The target is an ABM domain-containing protein from Pseudomonadota: MAEVLNAIAIMKASAGKEDQLKGLLLDALPKFQAEPGCLAYTLLNDLEQPTRFITYEAWESEAALQAHMKAPTLTQATPVMKEILAEPMEQIRLNALPGSTP

The starting binder is an antibody Fv: VH: EVQLQQSGPELVRPGASMKISCKASGYTITDYPMNWVKQSHGKNLEWIGLIYDGDDYISYNQKFKGKATLTVDKSSSTAYMELLSLTSEDSAVYYCARAETGMKVKHAMEYWGQGTTLTVSS VL: QAVVTQESALTTSPGETVTLTCRSSTGAVTTRNFANWVQEKPDHLFTGLIGGASNRLPGVPARFSGSLIGDKAALTITGAQTEDEAIYFCALRYKGTTVFGGGTKLTVL

Predicted structure:
Amino acid sequence: MAEVLNAIAIMKASAGKEDQLKGLLLDALPKFQAEPGCLAYTLLNDLEQPTRFITYEAWESEAALQAHMKAPTLTQATPVMKEILAEPMEQIRLNALPGSTP
Amino acid sequence: EVQLQQSGPELVRPGASMKISCKASGYTITDYPMNWVKQSHGKNLEWIGLIYDGDDYISYNQKFKGKATLTVDKSSSTAYMELLSLTSEDSAVYYCARAETGMKVKHAMEYWGQGTTLTVSS
Amino acid sequence: QAVVTQESALTTSPGETVTLTCRSSTGAVTTRNFANWVQEKPDHLFTGLIGGASNRLPGVPARFSGSLIGDKAALTITGAQTEDEAIYFCALRYKGTTVFGGGTKLTVL
């Protein structure tokens, strides 16, 4: 019934805050990957724009993503993220097209 | 270095409740999911459920909803499973098992407790 | 309800290669099932061997390997030893649940 939910999050650090953002994301990464409903969580940094970080995520269901969005690790990080991001984080929820292996 | 030490064997009467403890050492208990597993008649394994990050993530096998309740006490580094309304069908050996979390080995149960034998008298 | 099926028993000899299989009632076993293998020795001594279908856990002897073969997960012991006599369980992850197979009793004669 519920299908795998794919998502991308795009975060751009303010100038000079790249290492701080990287550190926060790396600290959280194993915690997010440990969530039982997490199927994939990959943290990526843009080769051409070092301030930009992207996650690729797969969740077993919409409910699993919602549990992630409510997790204390993520909600407690939100105020700090607002101080170091150049713009609001963008989240894009995605379907995998037939024959794709994301 | 990682060790899971379970509470000792129990003999209980039908209709009673009991709580099995699983004390974790060598790591922070809330960093990894803790599974609970039932072994019947010395062979068959059934997954009961798991608990991760305190009470943020609790998942049960549908068969055990209403039968089992999972909790974690972070300050004592101890996971608990309470079994309710016991019957002879609940007689078994019960295990806690830590799930691995790295994406290459996720859900693997590398470390297990020694088991807790529960006997429900007739 | 998913059912996970394993051979009930297999017999091998020291030095031989043996493969245990793990089949899902819902279809082909994929990487999204996070197949993992566990060894049970007397008395109730459980040890994880393989996670993610193919990744050896720390300290597990190199003779143990995991793979996806056809529609199944497989555990291969290359050069079986007498101490490998044990019961081997696979476990598969489904949405919100984990299901164990029935276990394979491996006898090494």

The site centers on a stretch of the target that runs from a helix (Lys31, Gln33, Ala34) through a loop (Glu35, Pro36, Cys38) into a strand (Leu39). Nearby lie Ala67 to Thr73, Glu60 and the N-terminus. Numbering is sequential along each chain. All structures and shifts in binding described here are computed, and none has been checked by experiment.

Q: Heavy-chain Lys106, in CDR-H3, hydrogen-bonds to the backbone of the target's Gln33, Glu35 and Cys38. What does K106W do?

A: The design ranks far worse, and its position on the target becomes uncertain. Lysine's slim, charged tip probably suits this cluster of backbone oxygens in a way a bulky indole cannot.

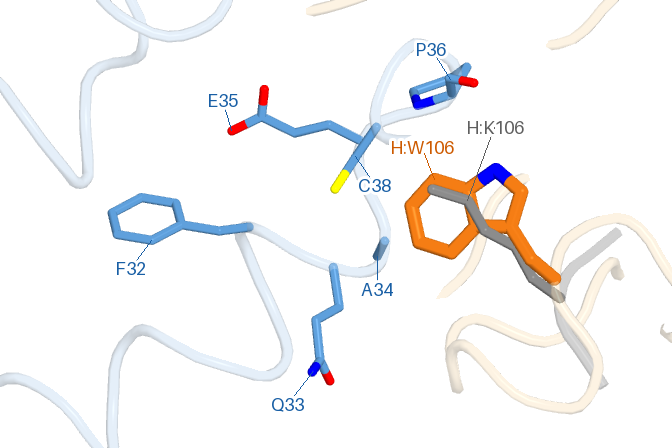
Heavy-chain K106W, laid onto the earlier pose beside target Gln33, Glu35 and Cys38, with the old side chain gray, the new one orange and the target blue. Here and below, any dashes link polar atoms that lie close in one sampled model; only those that persist from model to model count as bonds in the text.

Q: The backbone of light-chain Gly96, in CDR-L3, hydrogen-bonds to target Glu60. How does G96L fare?

A: It is predicted to impair binding. The bond disappears and leucine only grazes Glu60, perhaps because the loop needs glycine's flexibility to make that approach.

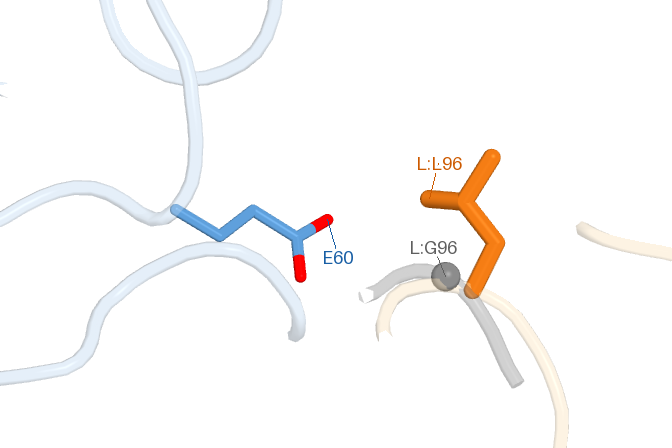
Light-chain G96L near target Glu60.

Q: Heavy-chain Asp31 brushes target Ala34, while light-chain Lys95 rests against Ala2, Glu60 and Ser61. What follows from heavy-chain D31W with light-chain K95H?

A: The pair ranks worse. Trp31 still only brushes Ala34. His95 touches Ala2 and hydrogen-bonds to the backbone of Ala2 and Glu60. Losing a positive charge near Glu60 may outweigh those bonds, but either change could be responsible.

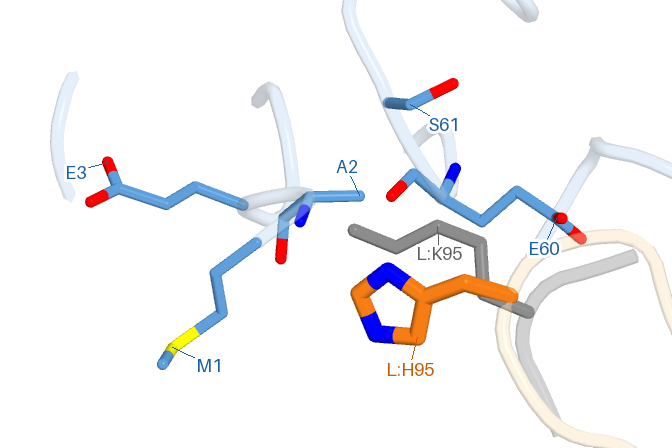
Light-chain K95H among target Ala2, Glu60 and Ser61.

Q: Light-chain Arg32, in CDR-L1, lies against target Leu39. What if light-chain R32M is combined with K95M, at the lysine beside Glu60?

A: This comes out behind in the prediction. Met32 keeps Leu39, but Met95 retains only Ala2. The result again fits a preference for lysine near Glu60, though the two changes are not separated.

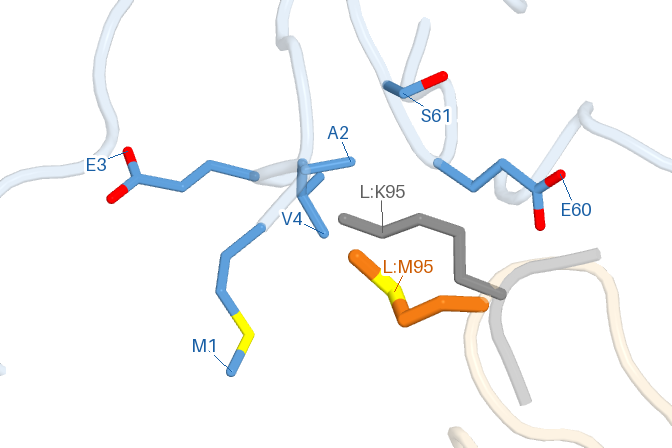
Light-chain K95M near target Ala2, Glu60 and Ser61.

Q: What does light-chain R32Y do alone, at that same contact with Leu39?

A: It is predicted to be neutral and is not kept. Tyr32 touches target Val4 as well as Leu39, so this nonpolar patch appears to accept a ring in place of arginine.

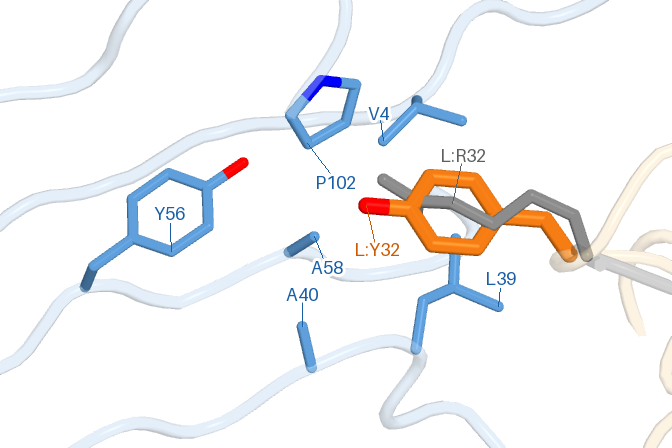
Light-chain R32Y beside target Val4 and Leu39.

Q: Heavy-chain Tyr52, in CDR-H2, covers target Ala34, Glu35 and Pro36 and hydrogen-bonds to the backbone of Lys31. What is the effect of Y52F?

A: The ranking hardly moves, and tyrosine stays. Phenylalanine loses the bond but preserves the packing, suggesting that the ring matters more than the hydroxyl.

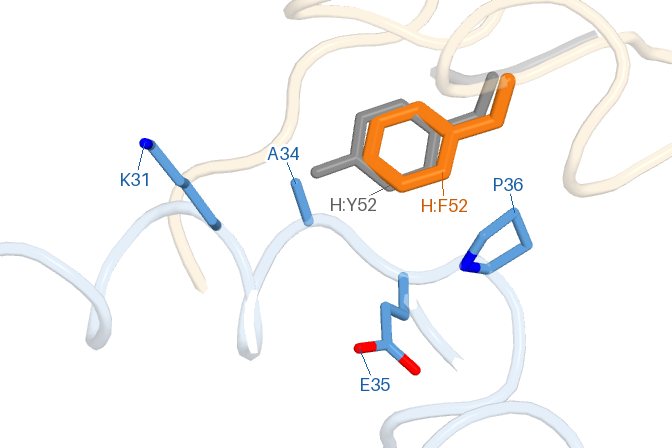
Heavy-chain Y52F beside target Lys31, Ala34, Glu35 and Pro36.

Q: Heavy-chain Asp55, also in CDR-H2, makes no lasting contact with the target. What happens with D55E?

A: It is predicted to improve binding and becomes the current lead. Glu55 meets target Ala71 and hydrogen-bonds to Thr73, including its backbone. The extra methylene probably supplies the necessary reach, outweighing the like charge of nearby target Glu35 and the loss of heavy-chain Tyr57's contact with Ala67.

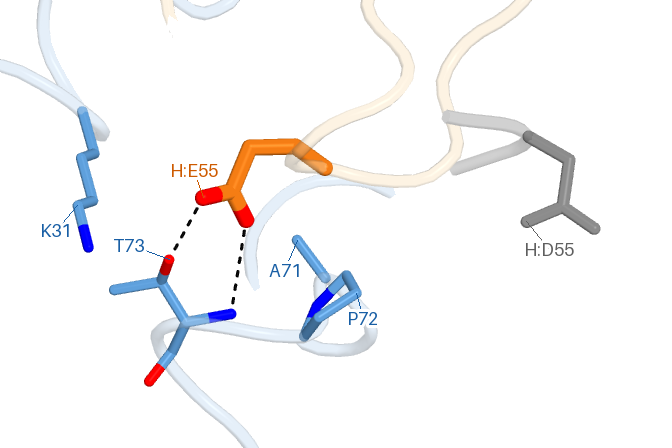
Heavy-chain D55E near target Ala71 and Thr73, with the old binder laid onto the new pose.

Q: Heavy-chain Leu50 touches target Pro36, heavy-chain Asp56 touches Pro72, and light-chain Tyr94 skims Glu60. How do heavy-chain L50R and D56P fare with light-chain Y94F?

A: Together they rank far worse. Arg50 stays on Pro36, Pro56 contacts Ala67, Lys70 and Ala71, and Phe94 has no persistent partner. Heavy-chain Tyr57 gains contacts with Glu35 and Ala67, but Glu55 loses Ala71 and its bond to the Thr73 backbone. Proline may distort CDR-H2, or arginine may be poorly accommodated beside Pro36.

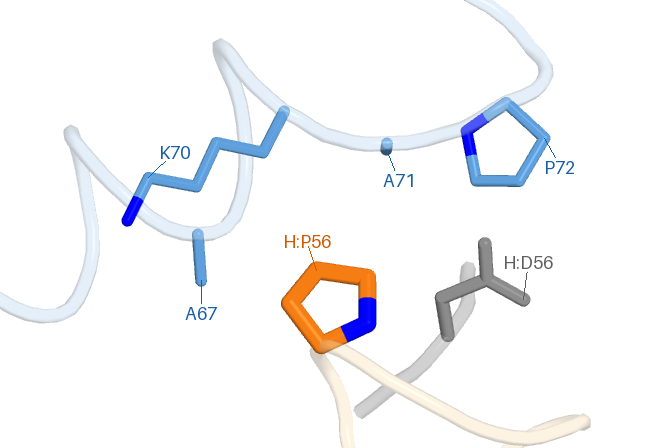
Heavy-chain D56P near target Ala67, Lys70, Ala71 and Pro72, with the old binder laid onto the new pose.

Q: Heavy-chain Thr101, in CDR-H3, sits against target Ala34. What does T101F do?

A: It is predicted to be deleterious. Phe101 keeps Ala34 and adds Pro30, so the contacts do not explain the decline.

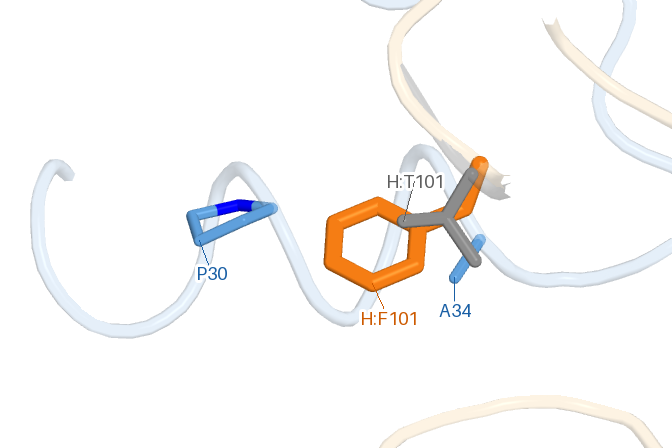
Heavy-chain T101F beside target Pro30 and Ala34.

Q: Heavy-chain Gly102 and Glu110 have no regular target partners, and light-chain Arg32 touches Leu39. What comes of heavy-chain G102K and E110Q with light-chain R32Y?

A: The design ranks better, and all three changes enter the current lead. Tyr32 again spans Val4 and Leu39, while Lys102 and Gln110 remain unengaged. Since R32Y alone was neutral earlier, the heavy-chain changes may help through loop shape or added positive charge, but neither is isolated.

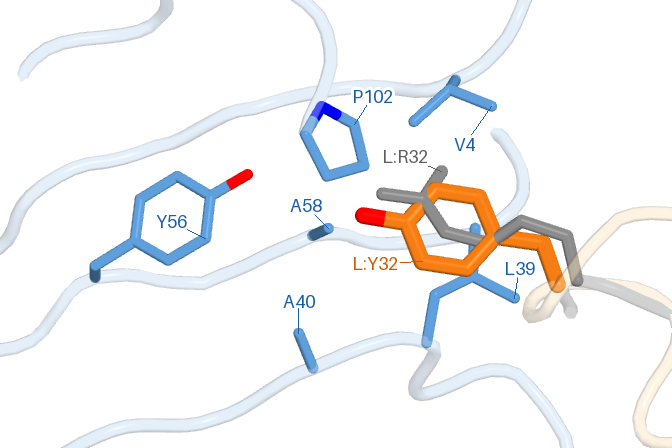
Light-chain R32Y next to target Val4 and Leu39.

Q: Heavy-chain Glu55 touches target Ala71 and bonds to Thr73, with Glu35 close by. How does E55G compare?

A: The prediction puts it behind. Gly55 loses those contacts, and neighboring Asp56 loses Pro72. As with aspartate, the likely problem is insufficient reach to Thr73.

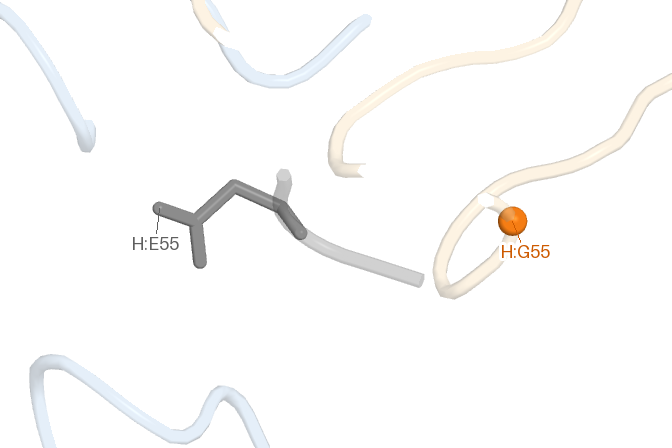
Heavy-chain E55G, with the old binder laid onto the new pose and no target residue close enough to draw.

Q: Heavy-chain Tyr57 leans on target Pro36, and light-chain Ala35 has no consistent contact. What about heavy-chain Y57Q with light-chain A35L?

A: The pair comes out ahead in the prediction and becomes the current lead. Gln57 lies along Glu35 and hydrogen-bonds to it and to the Ala67 backbone, while Leu35 stays out of contact. Heavy-chain Tyr52 recovers its bond to Lys31, Glu55 is no longer close to Glu35, and light-chain Lys95 leaves Glu60. The bridging amide is a plausible cause, although Leu35 could act indirectly.

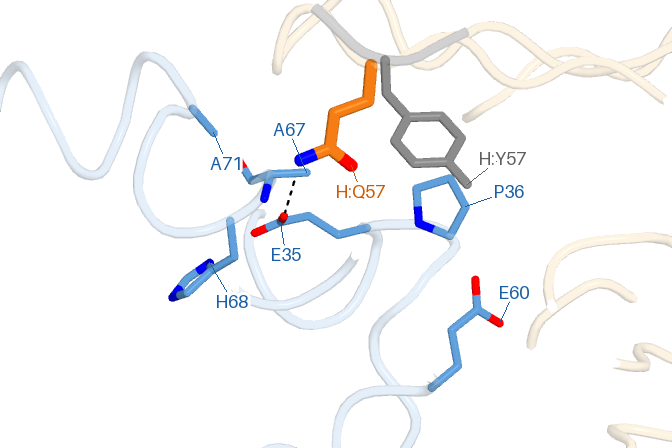
Heavy-chain Y57Q among target Glu35, Pro36 and Ala67.

Q: Heavy-chain Asp31 and Gly54 lightly touch target Ala34 and Pro72 respectively, and light-chain Tyr32 covers Val4 and Leu39. What do heavy-chain D31Y and G54T do with light-chain Y32S?

A: They are predicted to impair binding. Tyr31 only brushes Ala34, and Thr54 skims Lys31, Pro72 and Thr73. Ser32 loses Val4 and scarcely reaches Leu39. Uncovering that nonpolar patch may be the cost, though the other changes could contribute.

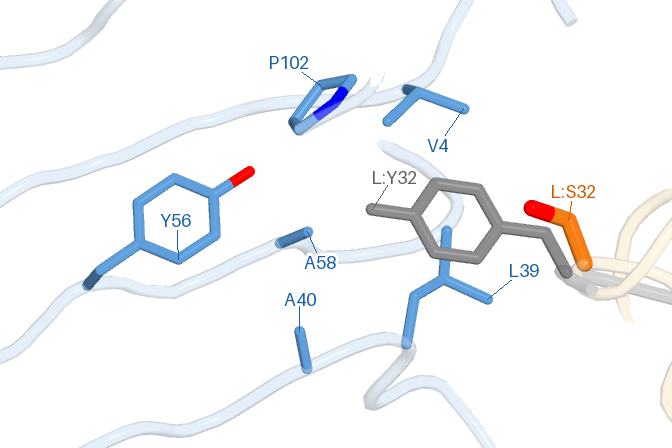
Light-chain Y32S near target Val4 and Leu39.

Q: Heavy-chain Lys106 bonds to the target backbone around Glu35, while light-chain Tyr32 and Phe34 share Leu39. What follows from heavy-chain K106H with light-chain Y32F and F34V?

A: The design ranks far worse, and the binder shifts. His106 and Val34 have no stable partners, and Phe32 moves to target Pro102. Heavy-chain Gln57 and His107 lose their bonds to the backbone of Ala67 and Pro36. Given K106W, losing the lysine is a likely cause, possibly compounded by losing the hold on Leu39.

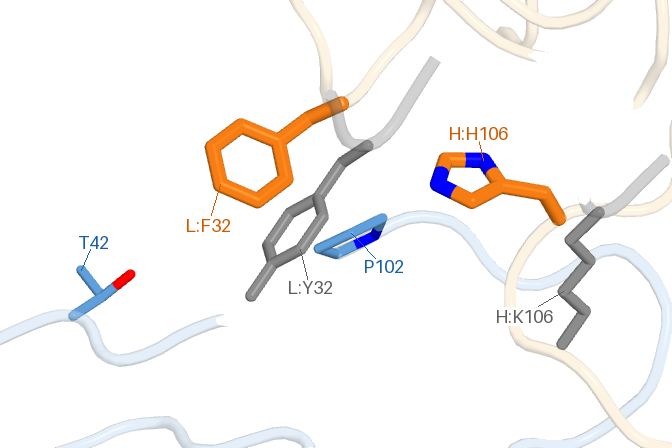
Light-chain Y32F and heavy-chain K106H with target Thr42 and Pro102, the old binder laid onto the new pose.

Q: In the current lead, heavy-chain Tyr52 bonds to the Lys31 backbone and covers Ala34 to Pro36. What does Y52F do in this setting?

A: Once more it is predicted to be neutral and is not adopted. The ring holds its contacts, and the hydroxyl again seems dispensable.

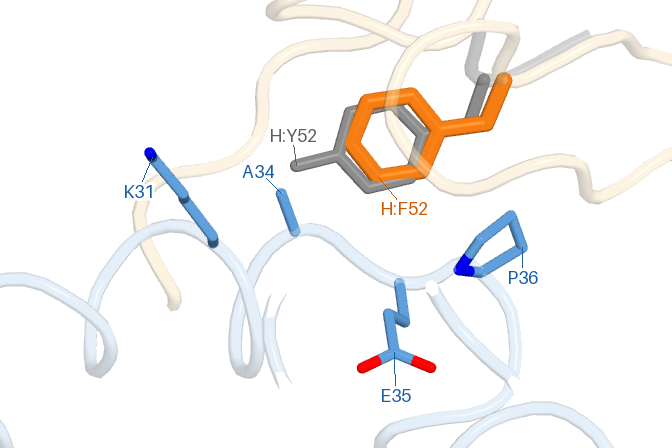
Heavy-chain Y52F against target Lys31, Ala34, Glu35 and Pro36.

Q: Heavy-chain Gln57 bridges target Glu35 and Ala67, His107 touches Pro36 and bonds to its backbone, and Tyr52 covers Ala34 to Pro36. How do heavy-chain Y52F, Q57Y and H107G fare together?

A: They are predicted to be strongly deleterious. Phe52 and Gly107 disengage, Tyr57 touches only Pro36, and Glu55 loses Ala71. Because Y52F alone is tolerated, the damage probably involves removing the histidine, the glutamine or both.

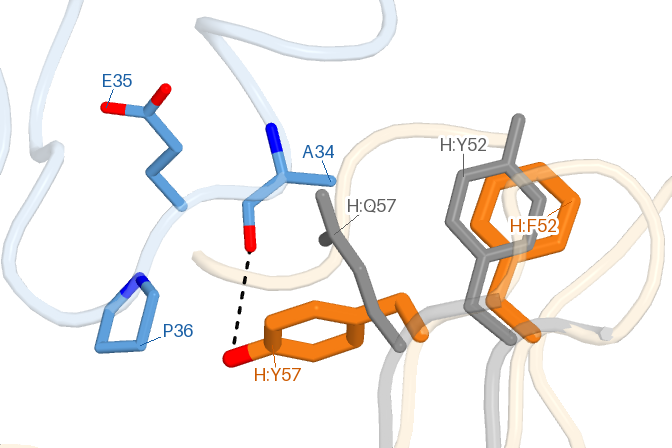
Heavy-chain Q57Y and Y52F near target Ala34, Glu35 and Pro36, with the old binder laid onto the new pose.

The best design carries heavy-chain D55E, Y57Q, G102K and E110Q with light-chain R32Y and A35L. It ranks far better than the start, and its interface is predicted with confidence.

Its sequence is: VH: EVQLQQSGPELVRPGASMKISCKASGYTITDYPMNWVKQSHGKNLEWIGLIYDGEDQISYNQKFKGKATLTVDKSSSTAYMELLSLTSEDSAVYYCARAETKMKVKHAMQYWGQGTTLTVSS VL: QAVVTQESALTTSPGETVTLTCRSSTGAVTTYNFLNWVQEKPDHLFTGLIGGASNRLPGVPARFSGSLIGDKAALTITGAQTEDEAIYFCALRYKGTTVFGGGTKLTVL

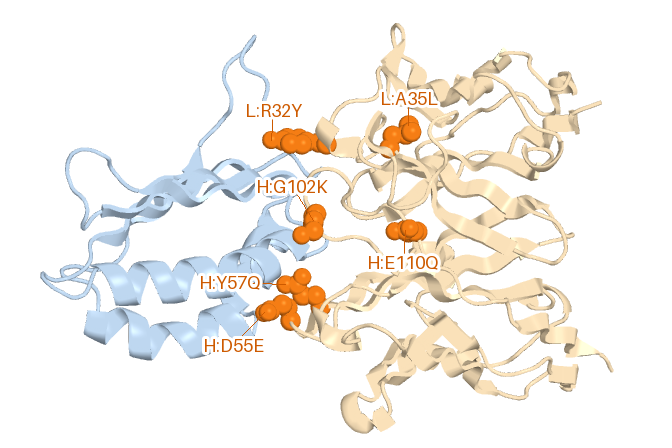
The final complex, with the target pale blue, the binder pale orange and the changed side chains as orange spheres.

The predictions favor a binder that grips the target from Gln33 to Cys38. On the heavy chain, that means lysine at 106 for the backbone oxygens, an aromatic ring at 52, and retaining Leu50 and His107 against Pro36. Glutamate at 55 reaches Thr73, and glutamine at 57, favored alongside light-chain Leu35, links Glu35 to Ala67. On the light chain, they favor covering Leu39 with Phe34 and a sizable residue at 32, where arginine and tyrosine rank alike.

They disfavor rings at heavy-chain 101 and 106, short residues at heavy-chain 55, and leucine at light-chain 96. Replacing light-chain Lys95 also ranks worse, though only tested in combinations. Extra contacts alone do not ensure stronger predicted binding to this target.